Mutations in a minibinder designed against LptB

The target was the lipopolysaccharide export system ATP-binding protein LptB from Pseudomonadota.

Target sequence: MTQLLEVESLDVQFAGLHALRDVSLGLEAGQITAVIGPNGAGKTTLFNAISGYVRPSGGSVRLRGHDVARLSPHSIAEHGIRRTFQNGGLFPALTVLENVLTGLHAQTHGSFLDVILGRRRALASEREMIAKSRELLSLMQMDHMADTRAADLSGGQQRIVEIVRTVASEPPVLLLDEPAVGLSPLARDQMMDIINRMAGEKGVGILLIEHAVELVMAGADRIMVMAAGQRIAEGTPAEIREDRAVLEAYLGHA

Starting binder sequence: MSEEEEREELDEEQKELITEAYKIKSKGDRIVDPEKQEVIKEQAGQLIFVLDYMLGDLPIEELKEKLEELKEKLEELKEEAEQ

A model of the two together, with the target as the first chain:
Amino acid sequence: MTQLLEVESLDVQFAGLHALRDVSLGLEAGQITAVIGPNGAGKTTLFNAISGYVRPSGGSVRLRGHDVARLSPHSIAEHGIRRTFQNGGLFPALTVLENVLTGLHAQTHGSFLDVILGRRRALASEREMIAKSRELLSLMQMDHMADTRAADLSGGQQRIVEIVRTVASEPPVLLLDEPAVGLSPLARDQMMDIINRMAGEKGVGILLIEHAVELVMAGADRIMVMAAGQRIAEGTPAEIREDRAVLEAYLGHA
Amino acid sequence: MSEEEEREELDEEQKELITEAYKIKSKGDRIVDPEKQEVIKEQAGQLIFVLDYMLGDLPIEELKEKLEELKEKLEELKEEAEQ
């Protein structure tokens, strides 16, 4: 079985503190894995290490067999690991649609002749990207705001557009850090529908941190549980519900 | 008290604790300090996860012990949220 993303024996230390210790996980294309655990479990540190914002002290992070653990965040993103909320928000002077398109702009290429002609193939590619962007916005009931400036959105609306921008590129791997925070129950369901479409229809591998337990238990294919910087369990939602080590970790017993 | 009656009493207590945890989480939306708000809401969510999902078919004696412990944790969190 070929893993899309393989994290092997990942270690992270800050001034002698072991923030992560021997953390391993595998993610297949089209798989949704939730990362859960008590406070201080190392969930965010794991995402930071995978995305290049924290350099591991040891271990490896492999995307389709290539170790990316020592690359810059920009290079990791170019290899195909994209994460929500990395860069501090939307461009406030651009429209909603324009912000979504910034997540896709590197994919707009014309051939040498298209550059000279300046026009038709480049415009067709742009039209496809616009159509894709508007479809995702429509799923979040935001298409009517496509021409609205990002500065005029509510905070919750800005969060929705940031997520749409990230998912629109359909990267091999998505890291979703609390994607449902601040969303209404309806918006949470719509977000999970997009997430499920990316995994099931586009083959995107998804890791997510989420505190809305009902979304994790209903939406994840697998759950990895962390405690004290270590993986303590991995399984289906049903298996995790019955895992005594998980129960004890949440109670602070070990 | 029969085992059936004790189990029903514990099941009712569990439901009450779940309700309390959701109330604490909802109260967290009104906390002004964003760092404190995040901590309270996250801790409430963790207690909800344990209460609603992790206590499955525990034996009566173990369920009683866990519910007593969770009640204490909820009371501590409630007091912290009210500061």

All structures and binding effects described here were predicted by computation, and none was measured.

1. The first variant applied Q14R+Q46N+E80L to the starting binder, the initial reference. Q46, on helix 2, lay against target P38, while Q14 and E80 had no lasting target contact. Predicted binding improved, and the variant became the reference. N46 rested on target Y250 instead, and binder V50 gained contact with target L247 and L251. R14 and L80 stayed out of the interface, so closer seating of helix 2 was a plausible cause, although no mutation was tested alone.

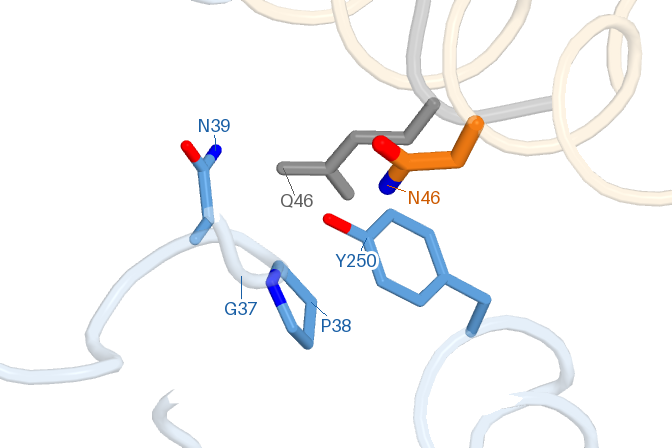
Binder mutation Q46N with target G37, P38, N39 and Y250; in close-ups the old side chain is gray, the new one orange and the target's residues blue. Only one of the repeated predictions is pictured each time, with dashes for its possible hydrogen bonds; only those that persist from model to model count as bonds in the text.

2. D57G altered a binder loop aspartate that sat close to the like-charged target E242. Judged against the reference, it conferred better predicted binding and was kept. G57 formed no stable contact, but its neighbor L58 now leaned on target R244. Removing the carboxylate probably relieved repulsion, and glycine's flexibility may have helped the loop settle.

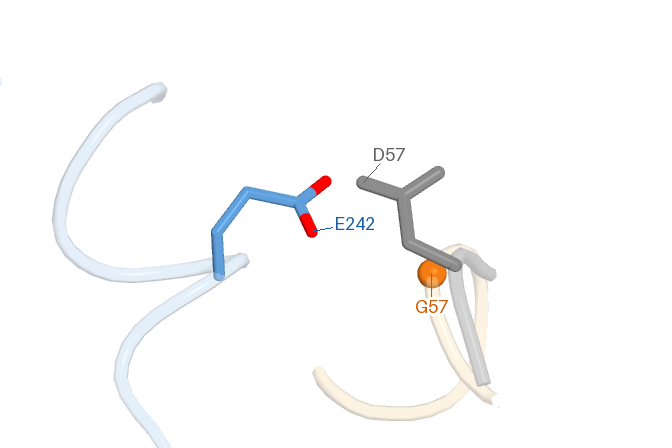
Binder mutation D57G beside target E242.

3. E69F replaced a glutamate on binder helix 3 that hydrogen-bonded to target H253. The variant was predicted to engage the target less strongly than the reference and was set aside. F69 lay against target L251, but binder K73 lost both its packing there and its hydrogen bond to the L251 backbone, and L58 left target R244. The ring seemed to displace more useful interactions than it supplied.

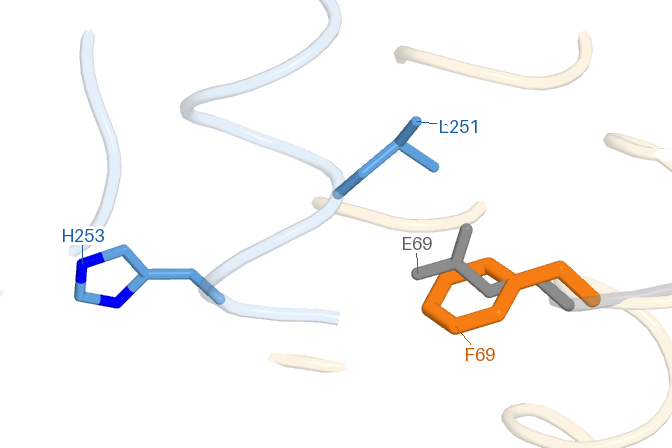
Binder mutation E69F with target L251 and H253.

4. E42D+Q43K changed adjacent residues of binder helix 2. E42 had touched target N39 and hydrogen-bonded to its backbone, whereas Q43 had no regular partner. The computed verdict was improved binding, and both mutations were carried forward. The shorter D42 still hydrogen-bonded to N39. Binder K43, N46 and L47 gathered around target A254, and N46 bonded to the backbone of target H253. This hold on the target's C-terminal end apparently outweighed the loss of binder F49's contact with target I36 and of binder E69's bond to H253.

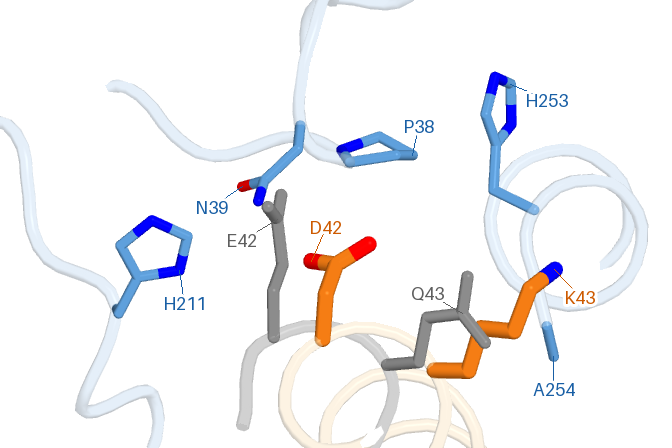
Binder mutations E42D+Q43K with target P38, N39, H211, H253 and A254.

5. E62K+K66A altered two charges on binder helix 3. E62 had formed a salt bridge with target R244, and K66 had formed one with target E248 while resting on L251. The prediction was a large regression from the reference, and the pair was dropped. No reliable bound arrangement emerged. Lysine would bring a positive charge toward R244, and alanine could not pair with E248, so lost charge complementarity was the likely cause.

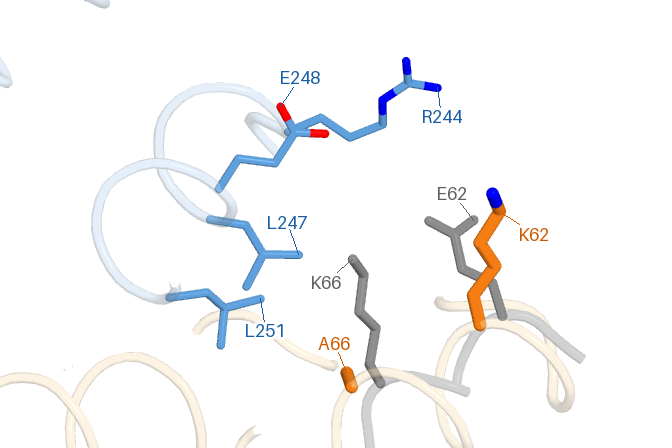
Binder mutations E62K+K66A with target R244, L247, E248 and L251.

6. In K43R+Y53Q, the original lysine touched target A254, and the tyrosine, farther along binder helix 2, covered target V213, M217 and R241. Relative to the reference, modelled binding diminished, and neither mutation was retained. R43 still touched A254. Q53 kept M217 and hydrogen-bonded to R241 but did not reach V213, while binder K73 slipped off target L251. The new polar bond may have been poor compensation for the ring's broad surface, though R43 could also have contributed.

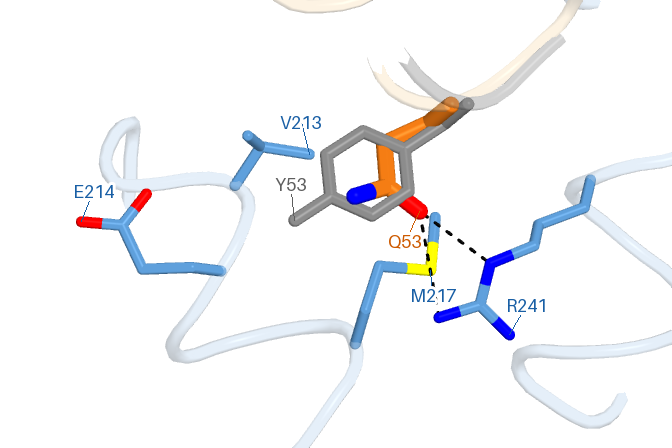
Binder mutation Y53Q with target V213, E214, M217 and R241.

7. N46T+Y53S+M54Y changed three interface residues of binder helix 2. N46 had contacted target Y250, A254 and the H253 backbone; Y53 had covered V213, M217 and R241; and M54 had nestled among R241, V246 and L247. The variant was expected to bind far less strongly than the reference and was discarded. Its position on the target was uncertain. Serine would leave nonpolar surface uncovered, tyrosine might crowd the methionine's site, and threonine might miss the backbone bond, but these effects could not be separated.

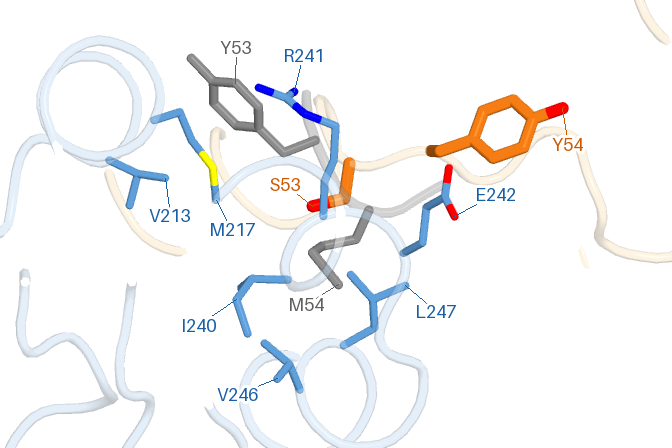
Binder mutations Y53S+M54Y with target V213, M217, R241, V246 and L247.

8. V50F+L55F+K66M enlarged two nonpolar binder residues and removed a charge. V50 had fitted against target L247, Y250 and L251, loop residue L55 had only grazed L247, and K66 had paired with E248 and touched L251. Predicted binding worsened sharply, so the reference stood. The variant could not be placed with confidence. Phenylalanine may have been too large for the valine's site, and methionine could not preserve the salt bridge.

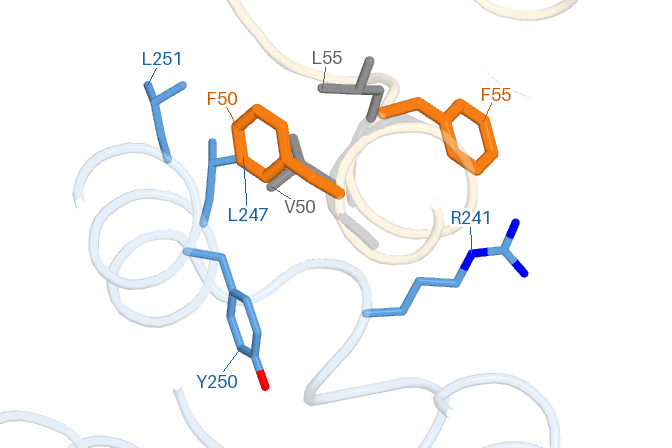
Binder mutations V50F+L55F with target R241, L247, Y250 and L251.

9. E62R, on its own, reversed the binder charge paired with target R244. The computed result was a large step down from the reference, and the mutation was not adopted. R62 found no lasting partner. The backbones of binder M54 and G56 hydrogen-bonded to R244 instead, and binder K66 picked up target L247 as V50 lost it. These new contacts apparently could not replace the salt bridge, and the charge reversal at this position might alone have explained variant 5.

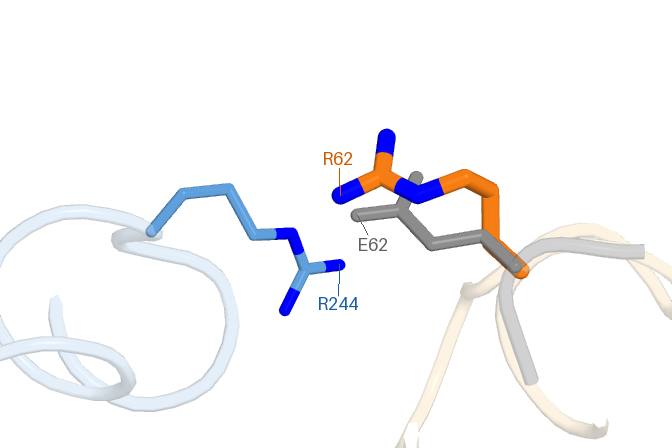
Binder mutation E62R with target R244.

10. D42S+F49R affected two parts of binder helix 2. D42 had hydrogen-bonded to target N39, and F49 had sat against target V213, M217, V246 and Y250. Compared with the reference, the pair greatly diminished predicted binding and was abandoned. The modelling gave no trustworthy complex. Placing a charged arginine in that hydrophobic patch was probably costly, although serine may also have weakened the link to N39.

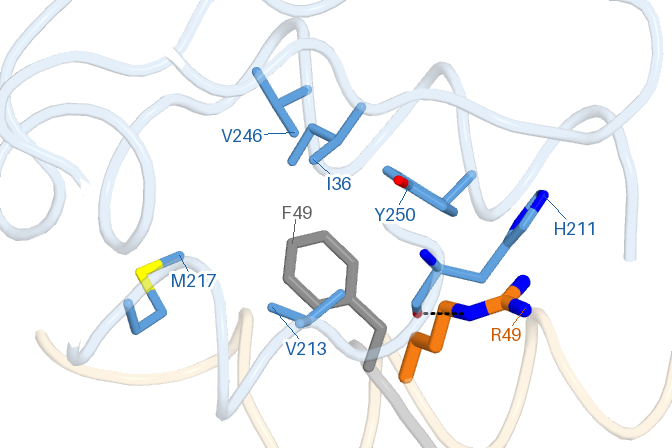
Binder mutation F49R with target I36, H211, V213, M217, V246 and Y250.

11. L47F enlarged a leucine on binder helix 2 that touched target A254. In the prediction, this variant engaged the target much less strongly than the reference, and leucine was retained. F47 made no persistent target contact, and binder F49, Y53 and K73 lost contact with target V246, R241 and L251, respectively. Such scattered losses suggested that the ring disturbed how the helices sat, though the contacts did not show how.

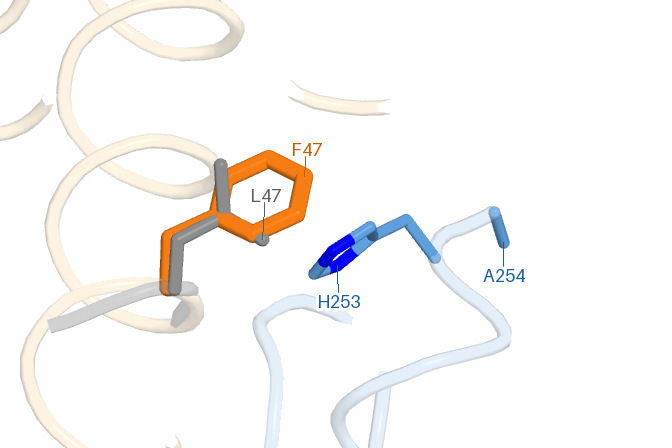
Binder mutation L47F with target H253 and A254.

12. G45R+M54L changed a glycine on binder helix 2 that had no steady partner, and the methionine lying among target R241, V246 and L247. The modelled verdict was better binding, making this the new reference. R45 reached target H211, L54 kept the methionine's partners, and binder F49 exchanged target V246 for I36. Arginine added contact surface and favors a helix more than glycine does, while leucine preserved the nonpolar fit; either could have helped.

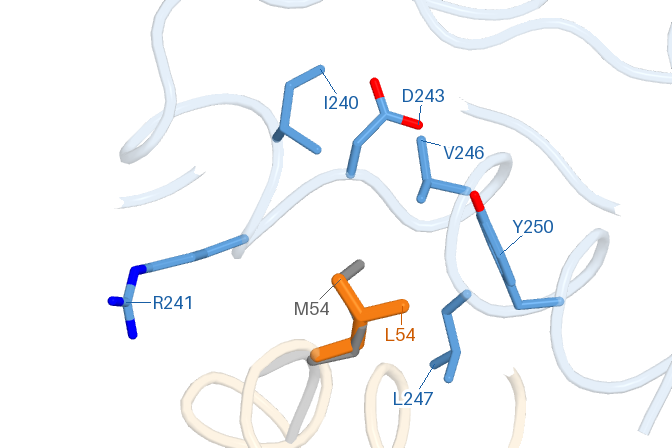
Binder mutation M54L with target I240, R241, V246, L247 and Y250.

13. D42H+G57Y+K73F put rings at three binder positions. D42 had bonded to target N39, G57 had just brushed E242, and K73 had touched L251 and A254 while bonding to the L251 backbone. Predicted binding fell far below that of the reference, which stayed in place. No convincing binding geometry was found. Phenylalanine could not donate the lysine's hydrogen bond, and the other rings may have crowded their sites, but the individual costs remained unknown.

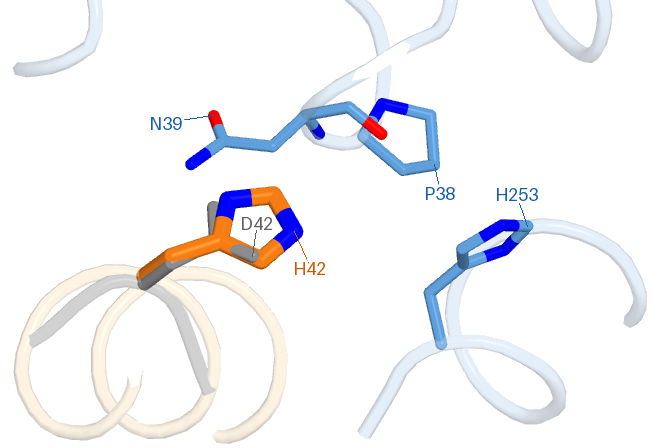
Binder mutation D42H, overlaid on the earlier design's pose, with target P38, N39 and H253.

14. R45V+E62D shortened two binder side chains: R45, which lay on target H211, and E62, which paired with target R244. Against the reference, the variant showed diminished computed binding and was not kept. Neither new residue held a target contact. Aspartate preserved the negative charge but was seemingly too short for the salt bridge, and valine likewise appeared to lack the reach for H211.

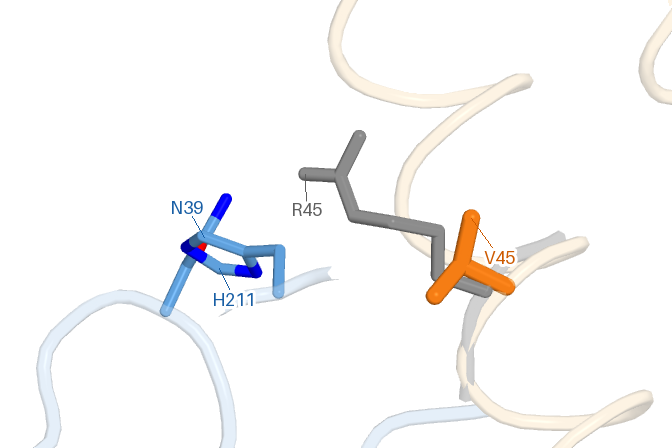
Binder mutation R45V with target N39 and H211.

15. I24L+D52K changed residues on binder helices 1 and 2, neither in sustained contact with the target. The variant was predicted to bind more strongly than the reference and replaced it. K52 formed a salt bridge with target E214, and binder Y22 gained a hydrogen bond to the same glutamate. L24 remained out of contact, so supplying a positive partner for E214 was the likelier explanation, though it was not tested separately.

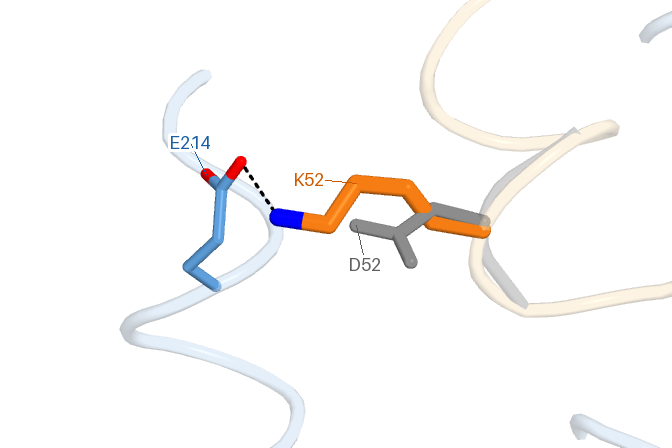
Binder mutation D52K with target E214.

16. L54R+L58I+K73I altered three binder contacts. L54 had sat among target R241, V246 and L247, L58 had rested on R244 and L247, and K73 had touched A254 and bonded to the L251 backbone. The predicted verdict was much worse binding, and the reference was unchanged. The variant had no well-defined placement. Arginine would put a charge into a largely nonpolar site beside target R241, isoleucine at 73 could not make the hydrogen bond, and different branching at 58 may have added to the cost.

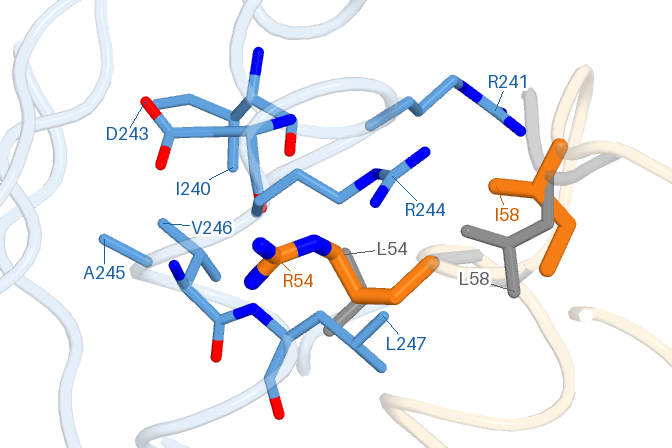
Binder mutations L54R+L58I, overlaid on the earlier design's pose, with target R241, R244, V246 and L247.

The best design was variant 15, which carried Q14R+I24L+E42D+Q43K+G45R+Q46N+D52K+M54L+D57G+E80L. Its interface was modelled with confidence, and its predicted binding was far better than that of the starting binder.

Final binder sequence: MSEEEEREELDEERKELITEAYKLKSKGDRIVDPEKQEVIKDKARNLIFVLKYLLGGLPIEELKEKLEELKEKLEELKELAEQ

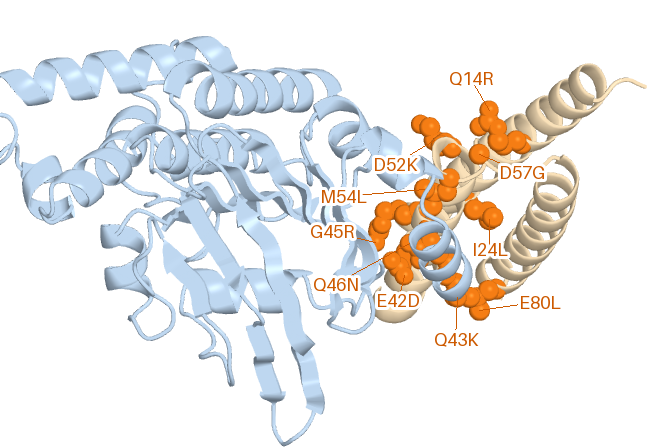
The whole final complex, with the target pale blue, the binder pale orange and the side chains that differ from the start as orange spheres.

Taken together, the predictions favored a closely fitted nonpolar core on binder helix 2. Aromatic F49 and Y53 covered the target surface around V213 and M217, while aliphatic V50 and L54 met V246, L247, Y250 and L251 between them, supported by binder L58 and L70. Around that core they favored complementary charges with enough reach: binder E62 for target R244, K66 for E248 and K52 for E214, with glycine in place of aspartate at 57, near E242. At the edges, the preferred design had binder D42 bonding to target N39, R45 on H211, K43 and L47 on A254, and hydrogen-bonding N46 and K73 at the backbone of H253 and L251.

The clearest things to avoid, because they were tested singly, were a positive charge at binder position 62 and phenylalanine at 47 or, less severely, 69. With less certainty, since the mutations came in combination, the predictions also disfavored arginine at 49 or 54, rings at 50 or 54, smaller polar residues at 53, shorter side chains at 45 or 62, and loss of lysine at 66 or 73.